User: The target is a DUF7660 domain-containing protein from Burkholderiales.

Target sequence: MEHKQHKLKTEMATKLRDALEQVSDERSFVEFLAHLATDWFTEAEIEATTPSSPYSSGALGWENGSIGSFLEASCAWANASTKGLKYYTSSENPWRRAADILMAGKIYE

Starting minibinder sequence: RSNRHFDFKFLTLEELKAILLALILLTYLNGRRALERGNYDEAREIIDDGIESIRAIIKAIRKRQ

Backbone model:
């Protein structure tokens, strides 16, 4: 059981990262959103049967499990990263920049 | 109790519009999934939380004129 969850986590993370890397326009952004939504719901289903500690991330790494907390974290990261970060260069493509912001919303505190 | 503060200060109009699309789709897709599973209380919470967030970002978009 735990080995299957590890493989699922890796597979989902790869799919999400690959979708993010493909974002260049509205269509690819919506495709990324579909993967992000699936990632969120899949973790919610796992957590419903095997809850994680309230002080840890969920099974797929989500730190923000409500839409409001997700938006709040996304905005905070966007503000902190507008001029880039040490290992992040802000994209001039607004669809890719928006996708970067939303990906950060999953894990940013 | 929630202490959410949405700070849209450095988000451009184009970024806000893309994020609005994201909130609509995430709210719809995850709410629909919860409904399909019969989790009606969860679906309601997802939709209410999503609508609150959507209203906040629409207000920010309108301020940008």
């Amino acid at each position: 059981m735990e080995h299957k969850q590890h493989k699922l986590k890796t597979e989902m993370a790869t799919k999400l990262r690959d979708a993010l890397e493909q974002v260049s326009d509205e269509r690819s952004f919506v495709e990324f959103l579909a993967h992000l939504a699936t990632d969120w719901f899949t973790e919610a289903e796992i957590e419903a049967t095997t809850p994680s500690s309230p002080y840890s991330s969920g099974a797929l790494g989500w730190e923000n499990g409500s839409i409001g907390s997700f938006l709040e974290a996304s905005c905070a990261w966007a503000n902190a990263s507008t001029k880039g970060l040490k290992y992040y260069t802000s994209s001039e493509n607004p669809w890719r920049r928006a996708a970067d912001i939303l990906m950060a919303g999953k894990i940013y505190e | 109790r929630s202490n959410r503060h949405f700070d849209f200060k450095f988000l451009t109009l184009e970024e806000l519009k893309a994020i609005l699309l994201a909130l609509i789709l995430l709210t719809y897709l995850n709410g629909r999934r919860a409904l399909e599973r019969g989790n009606y209380d969860e679906a309601r919470e997802i939709i209410d939380d999503g609508i609150e967030s959507i209203r906040a970002i629409i207000k920010a978009i309108r301020k940008r004129q």

All structures and binding outcomes here are computed predictions, not measurements.

Is binding better after p.Phe8Leu, in the binder's N-terminal loop, or not?

Model: It is predicted to be far worse. Phe8 rests against the target's Leu71 and Cys75, whereas the leucine candidate cannot be placed reliably on the target. The smaller side chain may leave that hydrophobic patch poorly covered. Phe8 stays.

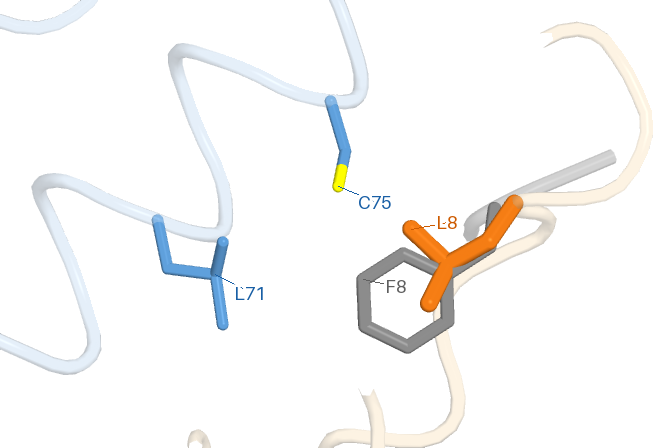
The p.Phe8Leu site, with the old side chain gray, the new one orange, and target residues Leu71 and Cys75 blue. These views use one predicted model apiece and draw its polar contacts as dashes; the text counts only contacts that most of the models share.

User: Is p.Ser53Phe, in binder helix 2, worth synthesizing for tighter binding?

Model: No, it is expected to bind worse. Serine only grazes the target's Ile67, Gly68 and Leu71, and phenylalanine presses against them. Although the binder's loop gains contacts near target Asn79, its Arg4 loses a hydrogen bond to target Ser66, and its Phe6 leaves target Gly68. The added bulk may displace the loop.

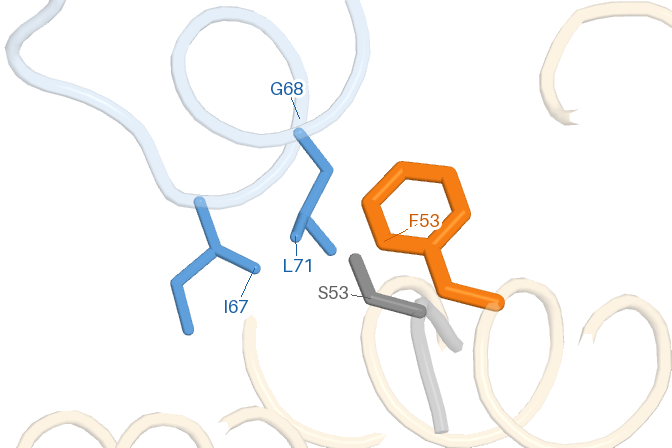
The p.Ser53Phe site with target Ile67, Gly68 and Leu71.

User: What is the expected outcome of the loop mutation p.Asp7Trp?

Model: Binding is likely to be severely impaired relative to the start. Asp7 hydrogen-bonds to target Asn79 through both backbone and side chain. With tryptophan, no convincing bound arrangement emerges, perhaps because a bulky ring cannot reproduce the small carboxylate's bonding.

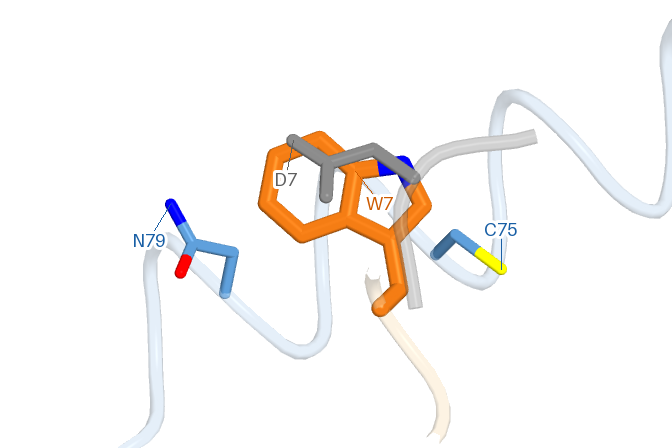
The p.Asp7Trp site with target Cys75 and Asn79.

User: Is p.Arg4Tyr, earlier in that loop, a good or bad idea?

Model: A good idea: predicted affinity rises sharply, making this the best design so far. Like arginine, tyrosine hydrogen-bonds to the target's Ser66 and lies against its Gly68, Ser69 and Glu72. The unchanged partners don't explain the gain, though a rigid ring may cover this surface with less loss of flexibility.

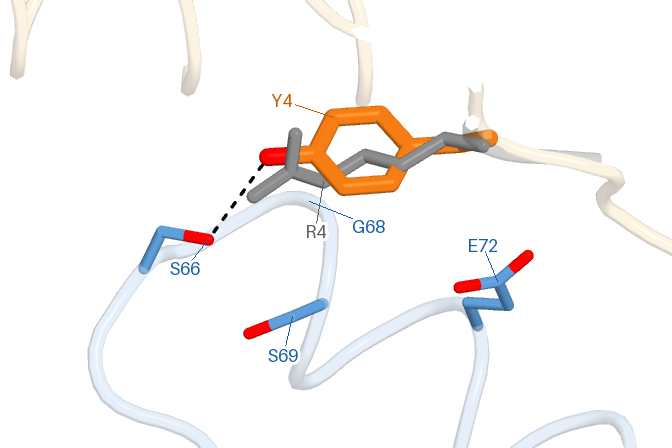
The p.Arg4Tyr site with target Ser66, Gly68, Ser69 and Glu72.

User: With Tyr4 kept, will p.Leu21Asn in helix 1 let the binder engage more strongly?

Model: No, far less strongly, according to the prediction. Leu21 only skims the target's Glu26 and Leu33, yet the asparagine candidate has no dependable binding position. Such light contact hardly explains this. Asparagine is polar and a poor helix former, so it may unsettle helix 1.

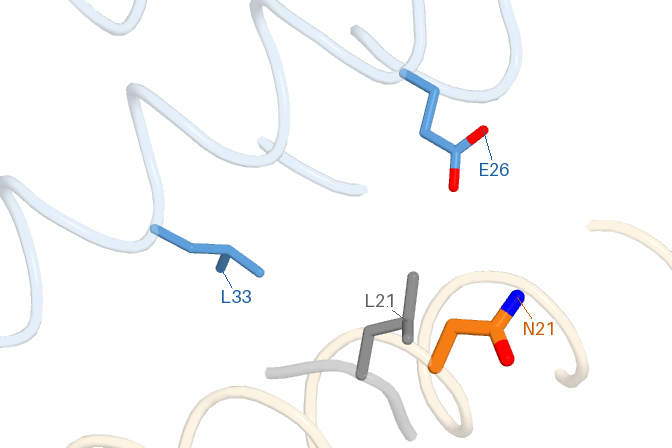
The p.Leu21Asn site with target Glu26 and Leu33.

User: Does p.Asp49Thr, in helix 2, raise, lower or preserve binding?

Model: It greatly lowers predicted binding. Asp49 hydrogen-bonds to the target backbone at Ile67 and Gly68, while threonine merely touches Ile67. The binder's Tyr4 and His5 also lose hydrogen bonds, despite gains farther along the loop. A carboxylate suits the exposed backbone NH groups at the start of a helix, which is probably what threonine fails to replace.

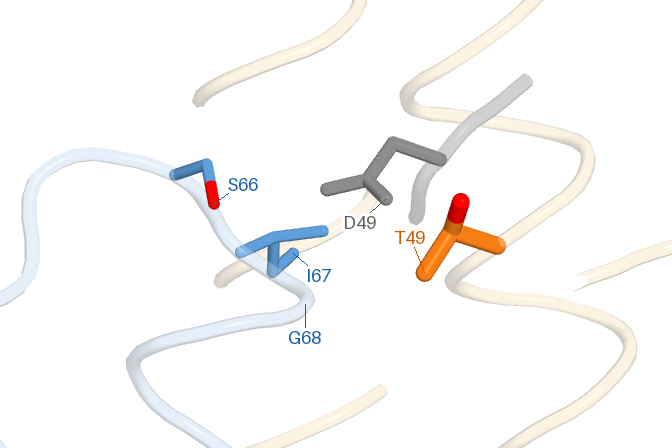
The p.Asp49Thr site with target Ser66, Ile67 and Gly68.

User: Is binding better after p.Phe6Tyr in the loop?

Model: No, it is computed to be worse. Either ring meets the target's Gly68, Leu71 and Glu72, although binder Ile19 loses touch with target Leu102. The local contacts offer no explanation, but the hydroxyl may be costly to bury.

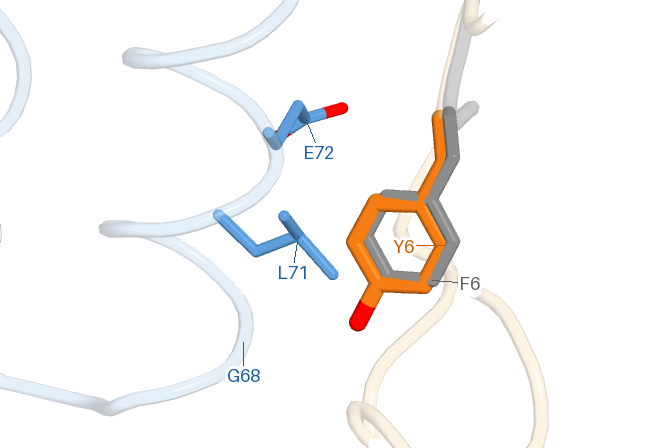
The p.Phe6Tyr site with target Gly68, Leu71 and Glu72.

User: Would p.Glu42Phe, in helix 2, be worth making?

Model: Likely yes. Predicted binding improves, and Phe42 joins Tyr4 in the best design so far. Glutamate has no lasting contact with the target, whereas phenylalanine reaches its Trp40, Phe41 and Ala44. Binder Ala34 also meets target Phe41, though Tyr4 slips off target Glu72. The new ring plausibly helps by extending the interface over an aromatic patch.

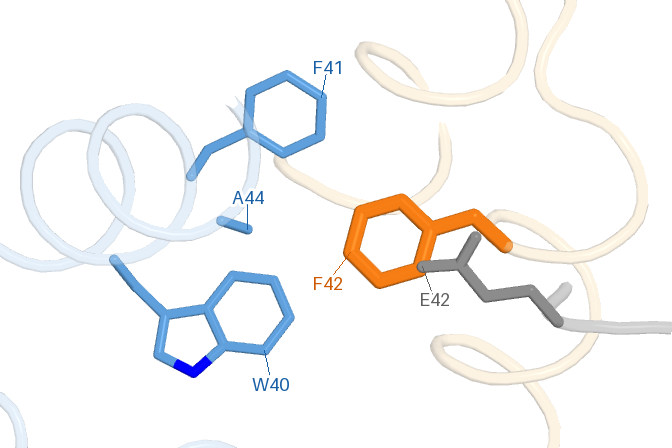
The p.Glu42Phe site with target Trp40, Phe41 and Ala44.

User: How should the loop mutation p.Leu11Met compare with that design?

Model: Expected binding is comparable, so Leu11 stays. Both side chains sit against the target's Cys75 and Ala78, consistent with their similar size and hydrophobicity. Binder Asp7 loses a hydrogen bond to target Asn79, and binder Phe8 parts from target Leu71, without evident cost.

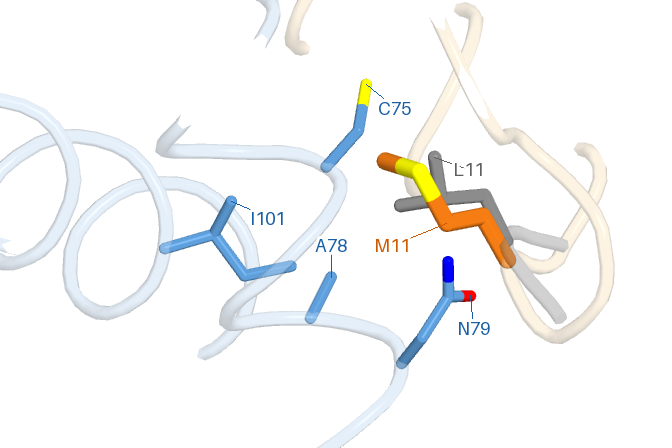
The p.Leu11Met site with target Cys75, Ala78, Asn79 and Ile101.

User: And p.Phe10Tyr next door: good idea or bad?

Model: Neither, really. Modelled binding holds steady, and Phe10 stays. Both residues lean on target Asn79 and hydrogen-bond to it through their backbone, an interaction that needs no hydroxyl.

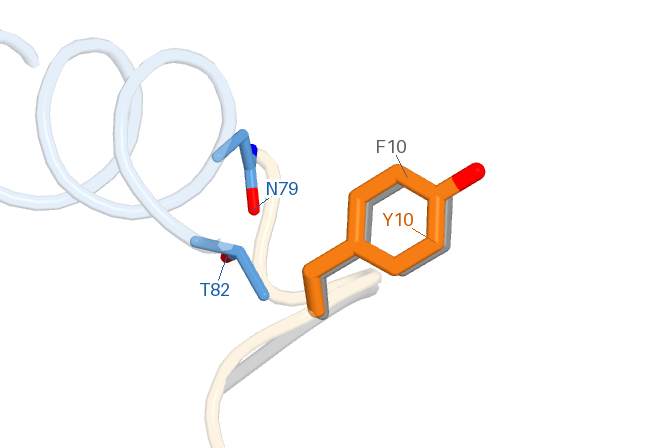
The p.Phe10Tyr site with target Asn79 and Thr82.

User: Will p.Leu11Phe make the loop engage more strongly?

Model: No, about as strongly in the prediction, so it is not kept. The ring retains leucine's contacts with target Cys75 and Ala78 and adds Ile101. However, binder Glu15 loses its salt bridge to target Arg97, and binder Phe10 its backbone hydrogen bond to target Asn79. The gains and losses may cancel.

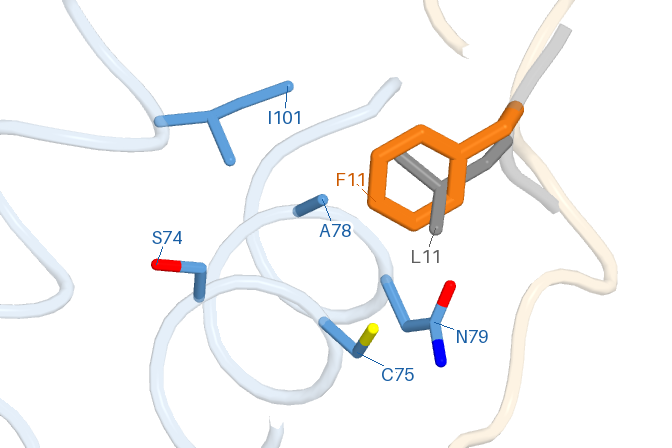
The p.Leu11Phe site with target Ser74, Cys75, Ala78, Asn79 and Ile101.

User: Does p.Phe8Tyr raise, lower or preserve binding?

Model: It lowers computed binding. Tyrosine keeps phenylalanine's contact with target Cys75 but loses Leu71, and the binder's Tyr4 and His5 lose hydrogen bonds. Taken with the leucine result, this suggests that the loop needs a large, wholly nonpolar side chain here.

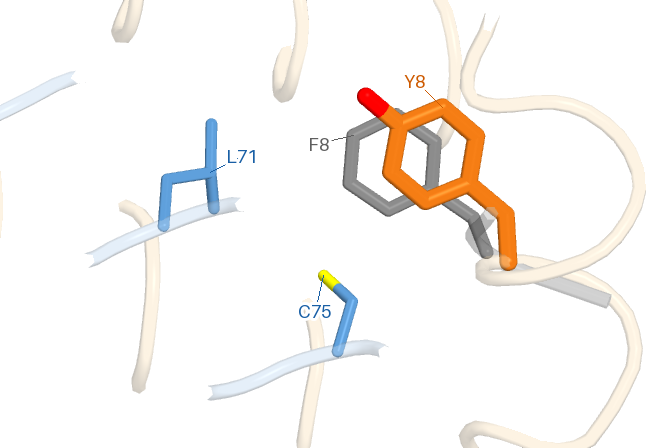
The p.Phe8Tyr site with target Leu71 and Cys75.

User: Is binding better after p.Leu21Phe in helix 1, or not?

Model: It is predicted to be essentially unchanged, so Leu21 stays. In the best design so far, leucine touches target Phe29. Phenylalanine also reaches Val30 and Leu33, but binder Leu25 loses target Val30 and binder Ala18 loses target Trp95. Given the asparagine result, a helix-compatible hydrophobic residue may matter more here than extra size.

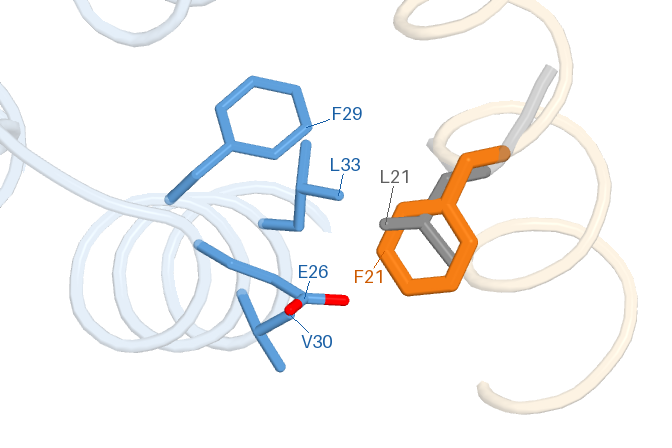
The p.Leu21Phe site with target Glu26, Phe29, Val30 and Leu33.

User: Is p.Glu14Arg, early in helix 1, worth synthesizing?

Model: Probably not, as modelled binding looks unchanged. Glutamate just brushes target Pro94, and arginine settles against it without forming a salt bridge. Charge seems to matter little here, and Glu14 stays.

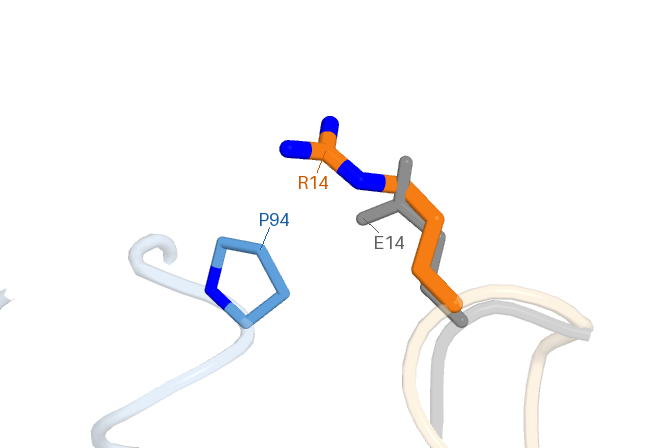
The p.Glu14Arg site with target Pro94.

User: What is expected of p.Thr27Ile, farther along that helix?

Model: Predicted binding is comparable to the best design so far, which keeps Thr27. Either residue scarcely reaches target Ile67, so the added hydrophobicity probably has little to act on. Binder Leu23 also loses contact with target Leu71.

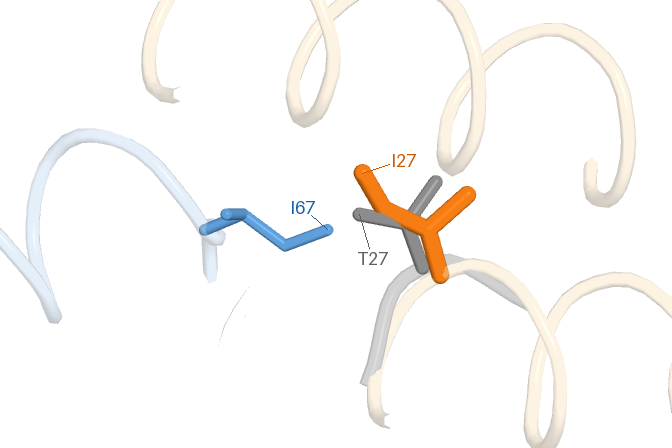
The p.Thr27Ile site with target Ile67.

User: How about p.Leu23Ile in helix 1: good or bad for binding?

Model: Good: predicted affinity rises, and this becomes the best design so far. Leucine touches target Leu71, while isoleucine fits against Ile67 and Phe70 as well. Binder Ile57 also reaches target Leu71, although binder Ile19 leaves target Leu102. Since the side chains are isomers, branching nearer the backbone probably suits the shape of this hydrophobic patch.

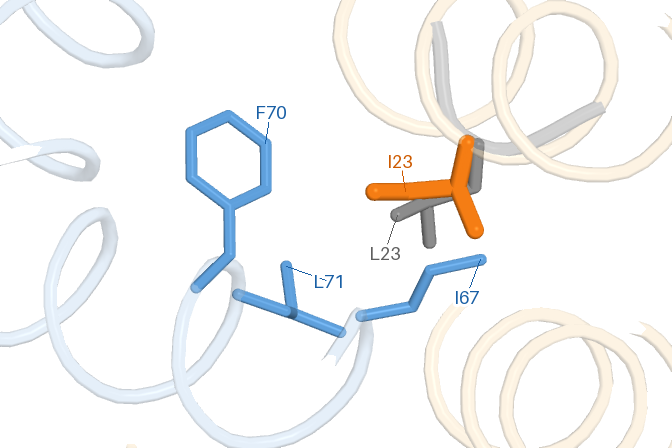
The p.Leu23Ile site with target Ile67, Phe70 and Leu71.

User: With Ile23 kept, will p.Ile46Lys in helix 2 strengthen engagement?

Model: No, it is expected to weaken it greatly. Ile46 rests on target Trp40, whereas lysine finds no stable partner on the target. Helix 1 contacts also shift, with binder Asn30 losing its hydrogen bond to the backbone of target Ala37. A charged side chain probably sits poorly beside this nonpolar surface.

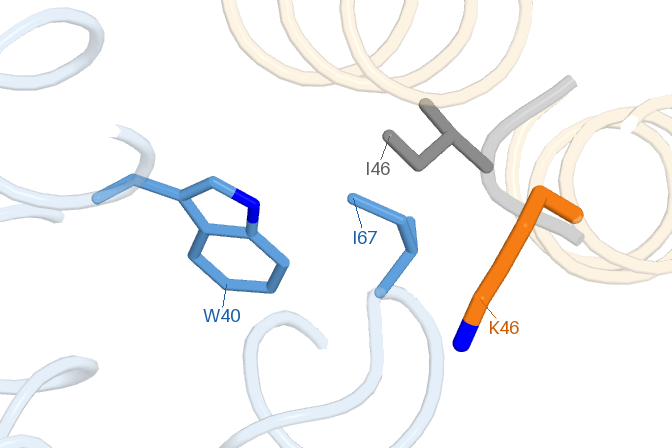
The p.Ile46Lys site with target Trp40 and Ile67.

User: Does p.Ala18Ile, in helix 1, raise, lower or preserve binding?

Model: It preserves predicted binding, and Ala18 stays. Alanine already meets target Phe29 and Trp95, and isoleucine adds Pro94 and Ala98. Meanwhile, binder Leu21 loses target Phe29 and binder Ala22 loses target Leu102, so the extra bulk may simply trade contacts with its neighbors.

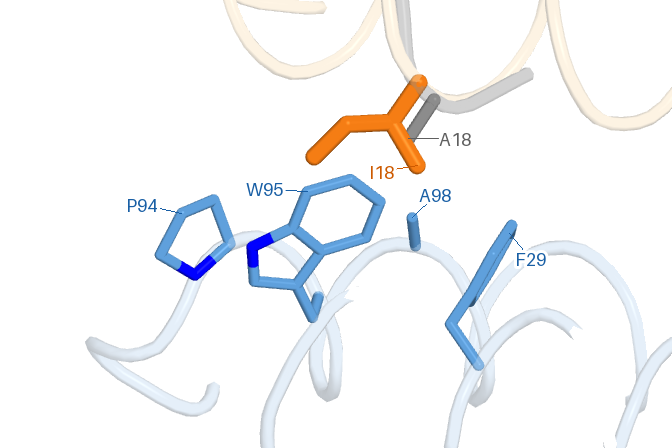
The p.Ala18Ile site with target Phe29, Pro94, Trp95 and Ala98.

User: Which candidate is best overall?

Model: The one carrying p.Arg4Tyr/p.Leu23Ile/p.Glu42Phe. It is predicted to bind far better than the start, with a confidently modelled interface.

Its sequence is: RSNYHFDFKFLTLEELKAILLAIILLTYLNGRRALERGNYDFAREIIDDGIESIRAIIKAIRKRQ

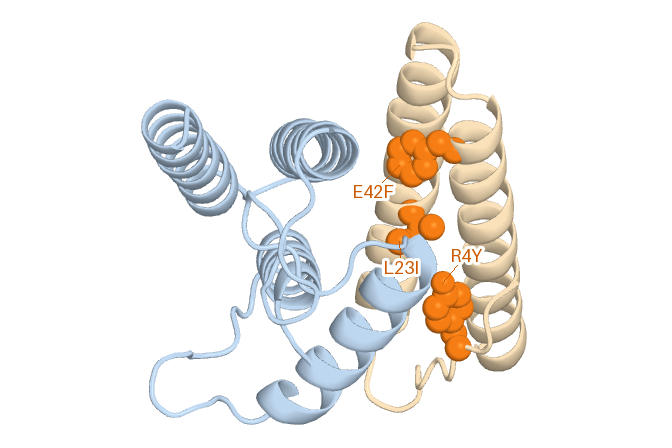
The whole final complex, with the target pale blue, the binder pale orange, and the side chains changed by p.Arg4Tyr/p.Leu23Ile/p.Glu42Phe as orange spheres.

User: What does this target want from a binder?

Model: The predictions favor well-fitted hydrophobic side chains supported by specific hydrogen bonds. In the binder's loop, that means tyrosine at position 4, beside target Ser66, and phenylalanine at 6 and 8, over target Leu71 and its neighbors. In the helices, they favor isoleucine at 23, against target Ile67, Phe70 and Leu71, and a ring at 42 with a hydrophobic residue at 46, around target Trp40. Aspartate is favored at binder positions 7 and 49, bonding respectively to target Asn79 and the target backbone at Ile67 and Gly68.

The predictions argue against leucine at binder position 8, an added hydroxyl at 6 or 8, bulky rings at 7 or 53, asparagine at 21, lysine at 46 and threonine at 49. Positions 10, 11, 14, 18 and 27 tolerate the mutations tried without benefit, as 21 does phenylalanine. Extra contact alone does not ensure better predicted binding, so each larger side chain needs weighing against what its neighbors lose.